The target is PTS sugar transporter subunit IIA from Phycisphaerae bacterium.

Target sequence: MTELTEYLTPERVVVLKSVTKADALGELVDVLVATDGGVSAEELIKEVWKREDLMSTGIGNGLAIPHVRMSGIRLAAMVVGVSRAGIDDYESLDKKPVHIIVLIAAPEGAHETYIRMLAKVADVLKEDTLRQAAIEADEPATIHRILTEGKA

Starting nanobody, numbered sequentially: QVQLQESGGGLVQPGGSLRLSCSASGSTSGIIAMGWYRQALGKQRELVANIFMESLIFYIDSVKGRFTISRDNAKNMVYLQMNSLKPEDTAVYFCNALVEDDDDPFDAERYWGQGTQVTVSS

Predicted structure:
């Protein structure tokens, strides 16, 4: 089992229908709001874009990690979206499409929790074979198992 | 504020090796990525290698298999081991750190060293 088991529930993994960055982020925000009734979708997407507008969170290897810290969030949360086709307009360090988007939302003032979540995502997704297996999976349950068990 | 200082550049023959070092000092707790960029004369600065959160590594294709980025146990050093050097690797190499401030979640900033010259020439 990977350290993502603590943060990533099966209902917070989706196969993205979106083909643009804006639609993909909206899709992930909607998943978070549907599974956390205390959070405004309008406020959450606004805060995500405030961070994305400073500097894209596309970090190469088909991965992006949009993130937000805000007062409306009581527990740190993670939502994973996967696009086999890739999101071409998500600017990334390697200038290639983004296939895996990990949205992290944390309470305001929870910097250490947020940093630990980033480290756990990086540790799981550092393996090329794991990323490729997640990208090629057709079902959210399969993606969730791959990420939480750390096995292709 | 983060300060970065590179060392290890120099003149080397084709096929040779160099190891670049970069030390980070100052308010280093917010560093979420470190990496190396290079800029050849008359060209744009380009990414060479990046390490995200100490474990997720990226290399550009032209250096993959020849260069290795790493961090040491002191966690404020990053290295670039450069093997099988070619004349086209000649450039000023810059250390970079991506910092997210723990007091302002929207204050993401990149910091740069002053660079170290690497020259590969016969």
């Amino acid at each position: 089992m990977t350290e993502l088991t603590e943060y990533l529930t099966p209902e917070r993994v989706v196969v993205l229908k979106s083909v643009t960055k804006a639609d993909a982020l909206g899709e992930l925000v909607d998943v978070l709001v549907a599974t956390d009734g205390g959070v405004s979708a309008e406020e959450l997407i606004k805060e995500v874009w405030k961070r994305e507008d400073l500097m894209s969170t596309g970090i190469g290897n088909g991965l992006a990690i949009p993130h937000v810290r805000m007062s409306g969030i009581r527990l740190a949360a993670m939502v994973v979206g996967v696009s086999r086709a890739g999101i071409d307009d998500y600017e990334s360090l390697d200038k290639k499409p983004v296939h895996i988007i990990v949205l992290i939302a944390a309470p305001e003032g929870a910097h250490e929790t947020y940093i630990r979540m980033l480290a756990k995502v990086a540790d799981v997704l550092k393996e090329d074979t794991l990323r490729q297996a997640a990208i090629e999976a057709d079902e959210p349950a399969t993606i969730h198992r791959i990420l939480t068990e750390g096995k292709a | 504020q983060v300060q970065l200082q590179e060392s290890g550049g120099g003149l080397v023959q084709p096929g040779g090796s160099l190891r670049l070092s970069c030390s980070a000092s100052g308010s280093t707790s917010g560093i979420i990525a470190m990496g190396w960029y290079r800029q050849a004369l008359g060209k744009q600065r380009e990414l060479v290698a990046n390490i995200f959160m100490e474990s997720l590594i990226f290399y550009i294709d032209s250096v993959k298999g020849r260069f290795t980025i790493s961090r040491d146990n002191a966690k404020n050093m990053v290295y670039l081991q450069m093997n099988s050097l070619k004349p086209e690797d000649t450039a000023v190499y810059f250390c970079n750190a991506l910092v997210e401030d723990d007091d302002d979640p929207f204050d993401a900033e990149r910091y740069w060293g002053q660079g170290t010259q690497v020259t590969v020439s016969s």

All structures and binding effects here are model predictions, so experiments might show something different.

## Candidate 1

What does L98W/D102E, in the binder's CDR3, do to the starting design?

Prediction: The rank is about the same. Trp98 keeps leucine's contact with target Met55 and extends to Thr57 and Ile59. Glu102 stays against target His111 and adds a backbone hydrogen bond to Arg69. The extra contacts bring no clear gain, and the starting design remains the reference.

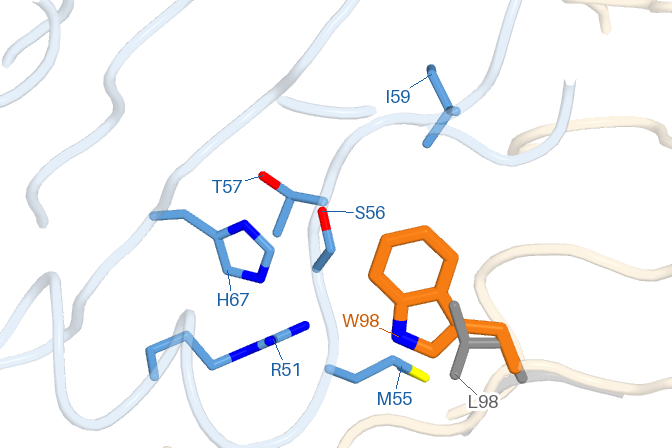
L98W near target Met55, Thr57 and Ile59, with the old side chain gray, the new one orange and target residues blue. Throughout, dashed lines are the polar contacts of just the one model drawn; the text counts only contacts that most of the models share.

## Candidate 2

How does E100G in CDR3 fare?

Prediction: It ranks lower. Binder Glu100 forms a salt bridge with target Arg51 and hydrogen bonds with His67 and Tyr114, whereas glycine holds no lasting contact. Salt bridges appearing elsewhere do not compensate, suggesting that this carboxylate anchors the loop.

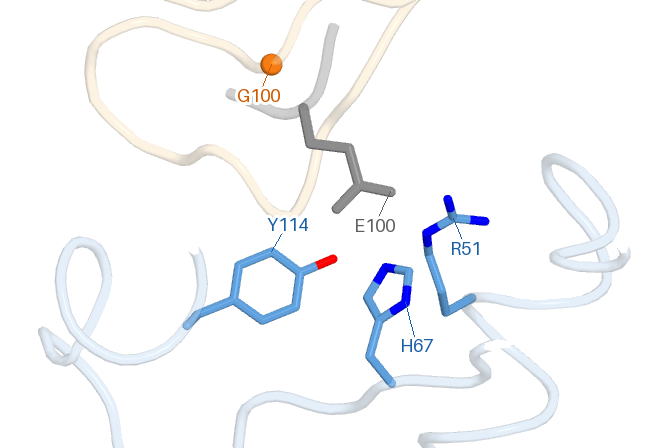
E100G with target Arg51, His67 and Tyr114.

## Candidate 3

What follows from M53L in CDR2?

Prediction: The effect is negative. Binder Met53 lies along a target helix, touching Leu118, Ala119 and Ala122, and leucine loses Ala122. Both are hydrophobic, so methionine's longer, unbranched shape probably suits this surface better.

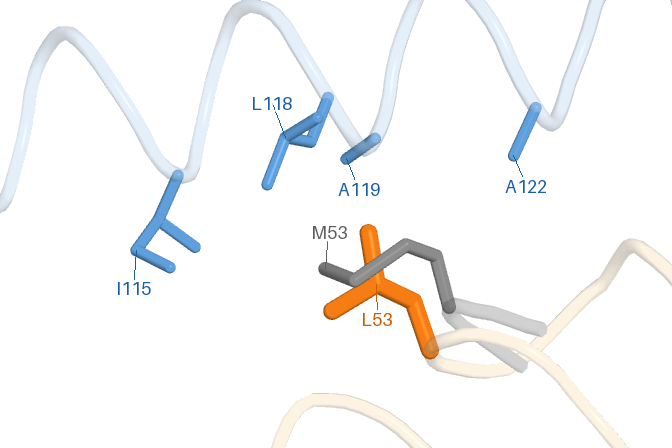
M53L with target Leu118, Ala119 and Ala122.

## Candidate 4

What does the CDR3 substitution D102E do alone?

Prediction: The effect is neutral. Either acidic side chain rests against target His111, so the added length seems unimportant.

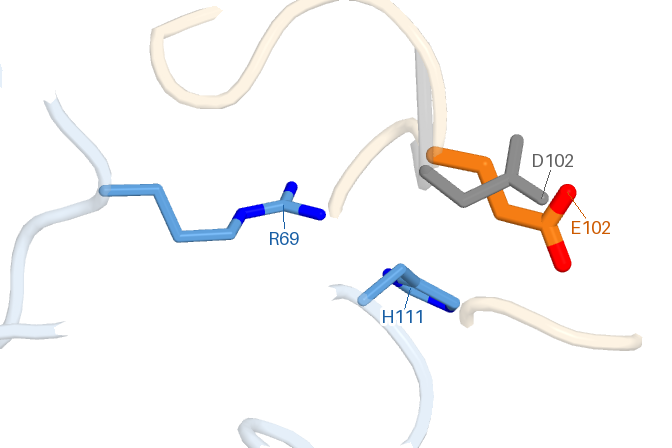
D102E with target Arg69 and His111.

## Candidate 5

Where does D104L/F106E, in CDR3, rank?

Prediction: It ranks level with the reference. Binder Asp104 only grazes target Arg69, and leucine finds no stable partner. Phe106 lies against target Lys50 and Arg51, while glutamate keeps only Lys50 and forms no salt bridge. The aromatic ring appears dispensable.

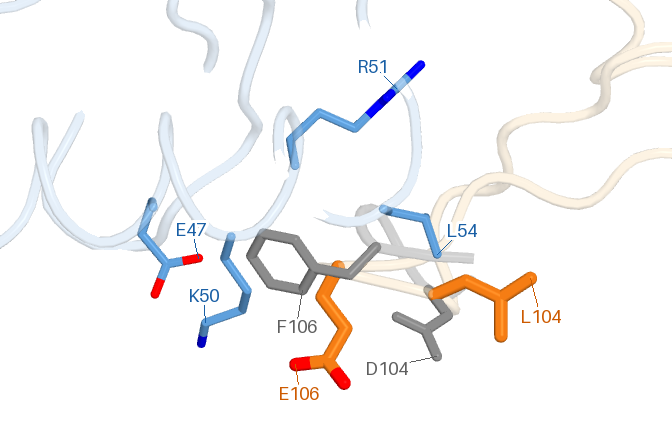
D104L/F106E with target Glu47, Lys50, Arg51 and Leu54.

## Candidate 6

What is the effect of L98V/F106A, which shrinks both CDR3 side chains?

Prediction: It is positive, and this candidate becomes the reference. Val98 retains the contact with target Met55, and Ala106 those with Lys50 and Arg51. Binder Asp102 gains a hydrogen bond to target His111. Less bulk may let the loop settle better, though neither substitution can be credited alone.

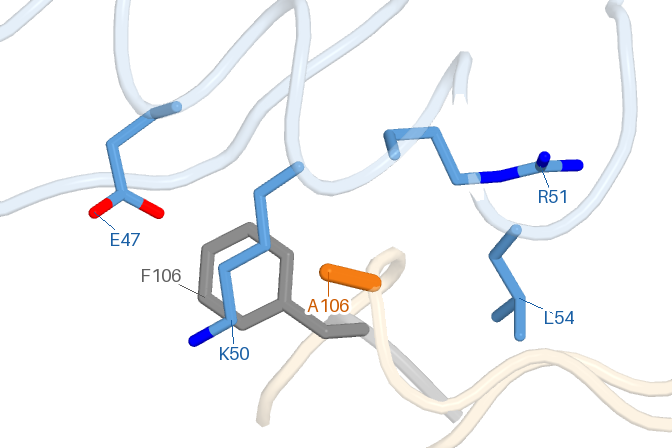
F106A with target Glu47, Lys50, Arg51 and Leu54.

## Candidate 7

How do the CDR2 and CDR3 substitutions F52L/R110L fare together?

Prediction: The pair ranks lower. Binder Phe52 spans a hydrophobic patch of target Ile59, Ile65, Leu118 and Ala122, but leucine misses both isoleucines. Leu110 touches target Met55 as arginine does, and binder Asp102 loses hydrogen bonds to target Arg69 and His111. An underfilled patch is a plausible cause, but R110L may contribute.

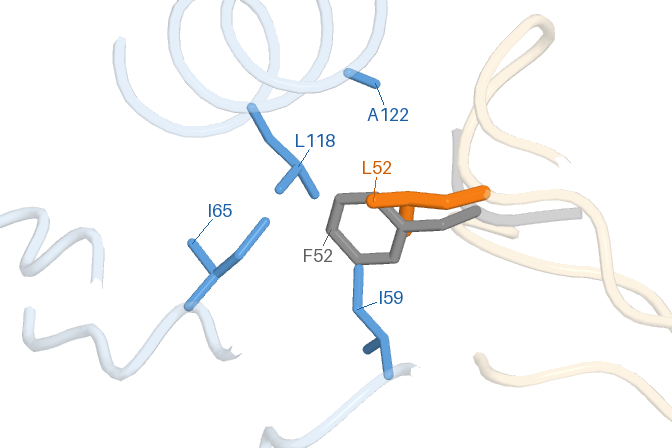
F52L with target Ile59, Ile65, Leu118 and Ala122.

## Candidate 8

What happens with S55P in CDR2?

Prediction: The effect is strongly negative. Binder Ser55 only skims target Ala122, Asp123 and Lys126, while proline sits more firmly against them, so the contacts do not explain the drop. Proline restricts the backbone and lacks an amide hydrogen, which may strain this loop.

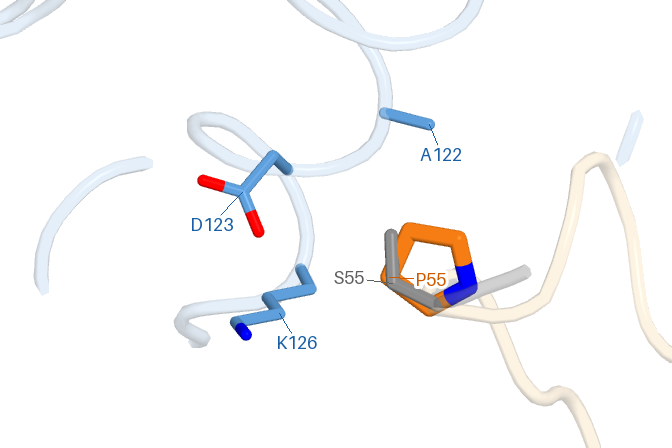
S55P with target Ala122, Asp123 and Lys126.

## Candidate 9

How does F58T in CDR2 compare with the reference?

Prediction: It ranks higher and is carried forward as the new reference. Binder Phe58 contacts only target Asp94. Threonine keeps that contact, meets Gly60, and hydrogen-bonds to Asn61 and the backbone of Ile59. A compact side chain seems to fit this target loop better. In the binder's framework, Asp61 gains a salt bridge with target Lys96, although Lys64 also nears that like charge.

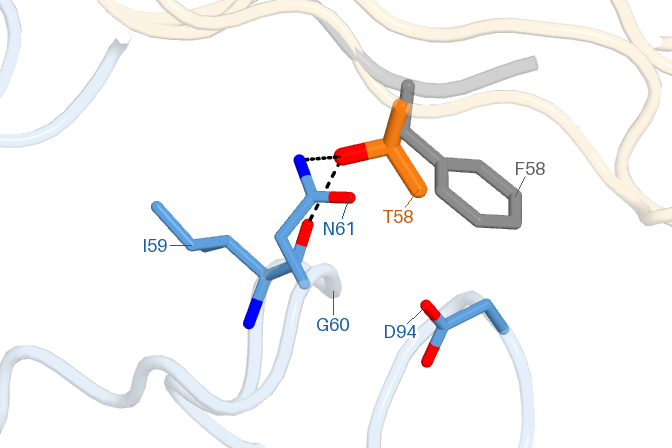
F58T with target Ile59, Gly60, Asn61 and Asp94.

## Candidate 10

What does F52W/D104L, spanning CDR2 and CDR3, change?

Prediction: The rank hardly moves. Trp52 covers the same target residues as phenylalanine (Ile59, Ile65, Leu118 and Ala122), so the patch apparently accepts either ring. Leu104 again has no lasting partner, and binder Leu56 loses touch with target Ile59.

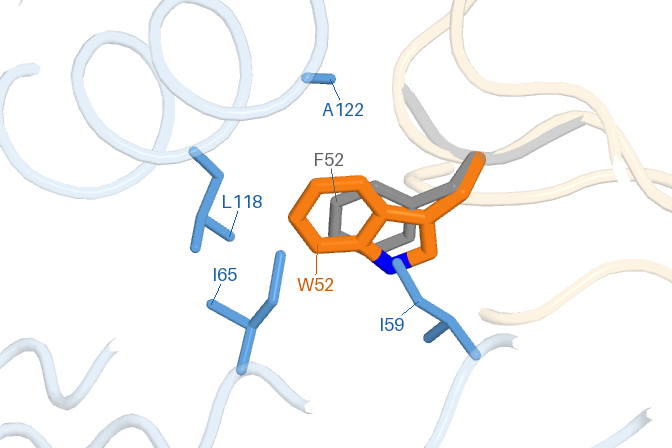
F52W with target Ile59, Ile65, Leu118 and Ala122.

## Candidate 11

How does P105Q in CDR3 rank?

Prediction: It ranks about the same. Binder Pro105 rests on target Arg69, which glutamine only brushes. Neither that contact nor proline's rigidity appears essential.

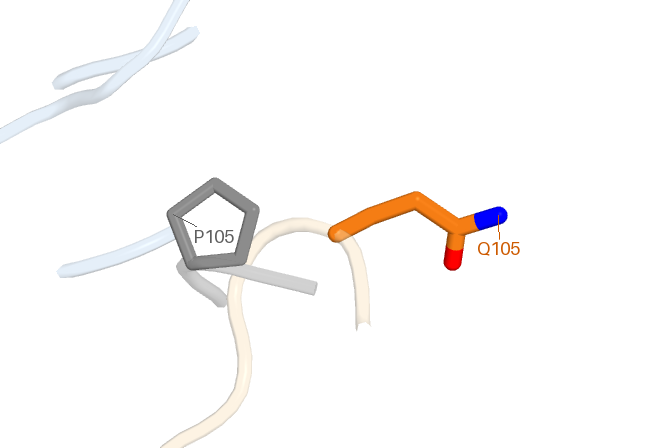
P105Q, with the old binder overlaid on the new pose and no target residue near enough to draw.

## Candidate 12

What happens when T58V removes a hydroxyl from CDR2?

Prediction: The effect is neutral. Valine gives up threonine's hydrogen bonds to target Ile59 and Asn61 but fits against Gly60, Asn61 and Asp94. Threonine's advantage over phenylalanine therefore probably comes from its small, branched shape more than its polarity.

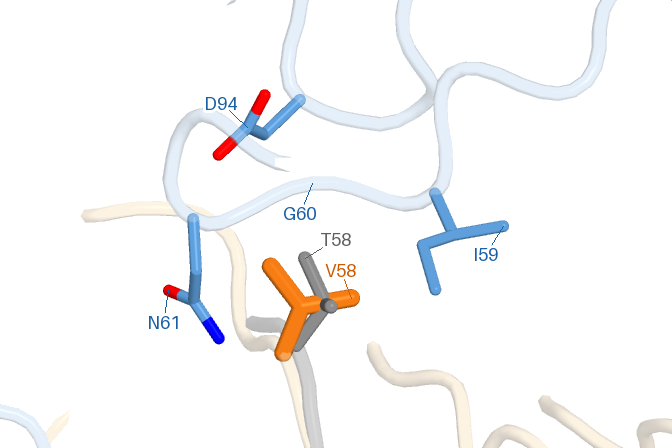
T58V with target Ile59, Gly60, Asn61 and Asp94.

## Candidate 13

How does I32M/D102W, in CDR1 and CDR3, fare?

Prediction: It matches the reference. Met32 turns isoleucine's faint contact with target Leu118 into a firmer one, while binder Phe52 loses Leu118. Where Asp102 leans on target His111, tryptophan reaches Ile115 and makes backbone hydrogen bonds to Arg69 and His111. The rearrangement offers no evident benefit.

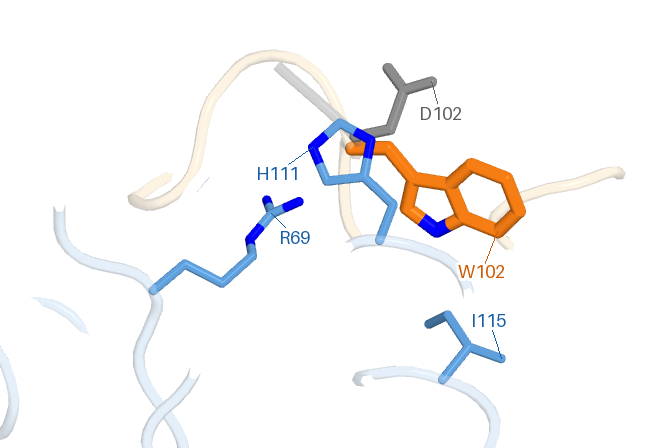
D102W with target Arg69, His111 and Ile115.

## Candidate 14

What comes of replacing acidic CDR3 residues with D102A/D104K?

Prediction: Little changes in rank. Ala102 still touches target His111 and adds a backbone hydrogen bond to Arg69. Lys104, like aspartate, remains at the fringe of Arg69. Neither negative charge seems necessary, unlike the carboxylate of binder Glu100.

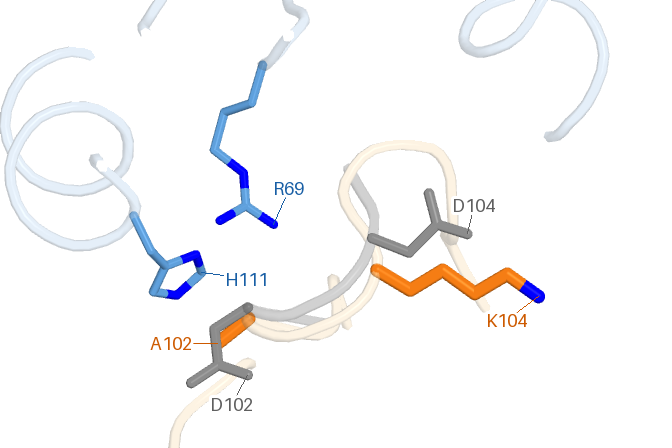
D102A/D104K with target Arg69 and His111.

## Candidate 15

What does S55N do in CDR2?

Prediction: It leaves the rank essentially unchanged. In place of serine's glancing contacts, asparagine hydrogen-bonds to target Asp123 and lies against Lys126. This fits the idea that proline's penalty arises from the backbone, since another larger side chain is tolerated.

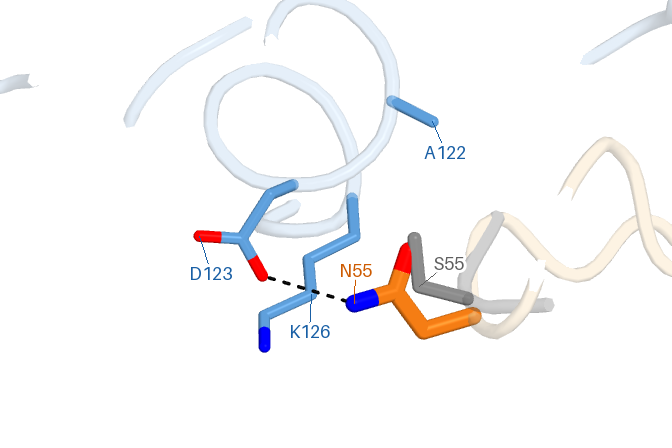
S55N with target Ala122, Asp123 and Lys126.

## Candidate 16

Where does the CDR2 substitution L56I rank?

Prediction: It is on a par with the reference. Isoleucine keeps leucine's contacts with target Ile59, Ala122, Leu125 and Lys126 but loses Leu63. Binder Ser55 moves closer to target Ala122 and Lys126. This largely hydrophobic site seems to accept either isomer.

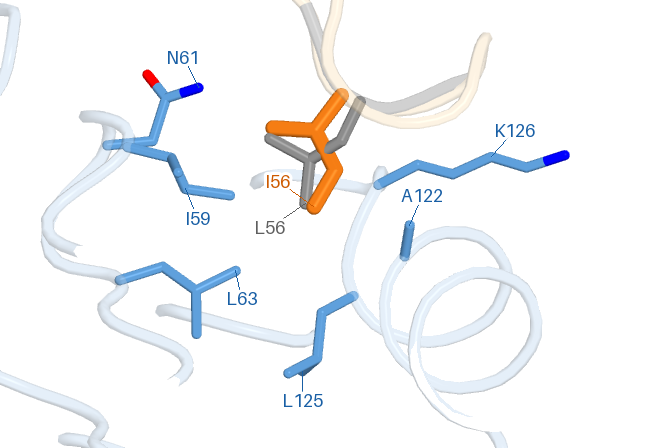
L56I with target Ile59, Leu63, Ala122, Leu125 and Lys126.

## Candidate 17

What is the effect of V98L/D107Y in CDR3?

Prediction: It is neutral. The restored Leu98 touches target Met55 just as valine does, and Tyr107, like aspartate, only grazes target Leu54. This hints that valine is not essential to the gain from L98V/F106A, although D107Y clouds the comparison.

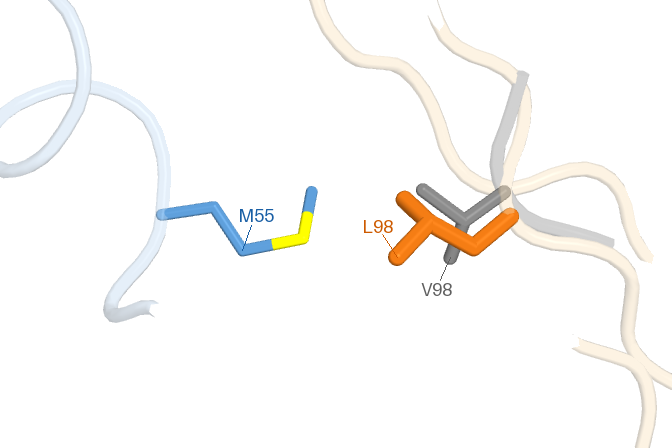
V98L with target Met55.

## Candidate 18

How does D102Q/D104W, in CDR3, compare?

Prediction: The candidate ranks much like the reference. Gln102 preserves aspartate's contact with target His111. Trp104 gives up a marginal contact with target Arg69 and finds no steady replacement, so its large ring appears to add nothing.

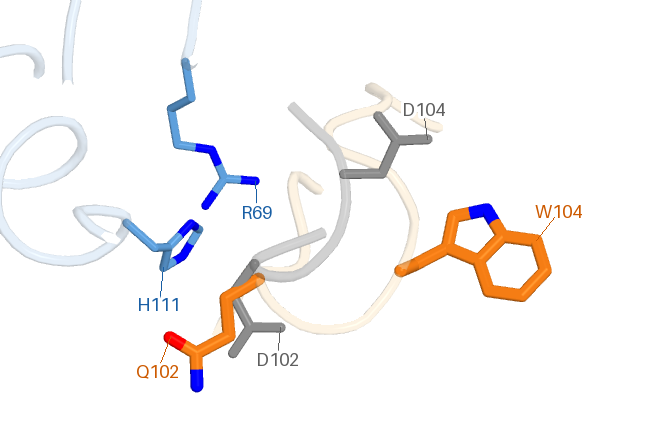
D102Q/D104W with target Arg69 and His111.

## What the target wants

The best design overall is candidate 9, which carries F58T/L98V/F106A. It ranks higher than the starting design, and its interface is predicted with confidence.

Final sequence: QVQLQESGGGLVQPGGSLRLSCSASGSTSGIIAMGWYRQALGKQRELVANIFMESLITYIDSVKGRFTISRDNAKNMVYLQMNSLKPEDTAVYFCNAVVEDDDDPADAERYWGQGTQVTVSS

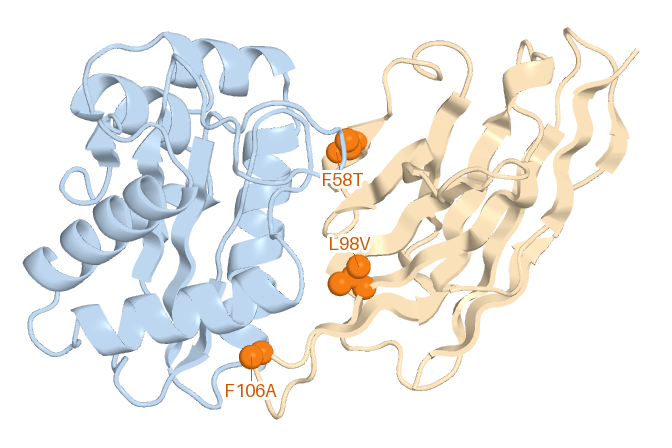
The final complex, with the target pale blue, the binder pale orange and the side chains that differ from the start as orange spheres.

The predictions favor hydrophobic CDR2 side chains against the target surface around Ile59, Ile65, Leu118, Ala122 and Leu125: an aromatic ring at binder position 52, methionine at 53, and leucine or isoleucine at 56. At binder position 58, beside target Gly60, Asn61 and Asp94, they favor a small branched residue, threonine or valine.

In CDR3 they favor keeping Glu100 for its polar network with target Arg51, His67 and Tyr114. Binder Val98 and Ala106 are favored as a pair, next to target Met55 and Lys50 respectively. Binder positions 102 and 104 tolerate varied size and charge, with no predicted gain.

The substitutions to avoid, by these predictions, are glycine at binder position 100, leucine at 53, leucines at 52 and 110 together, and especially proline at 55.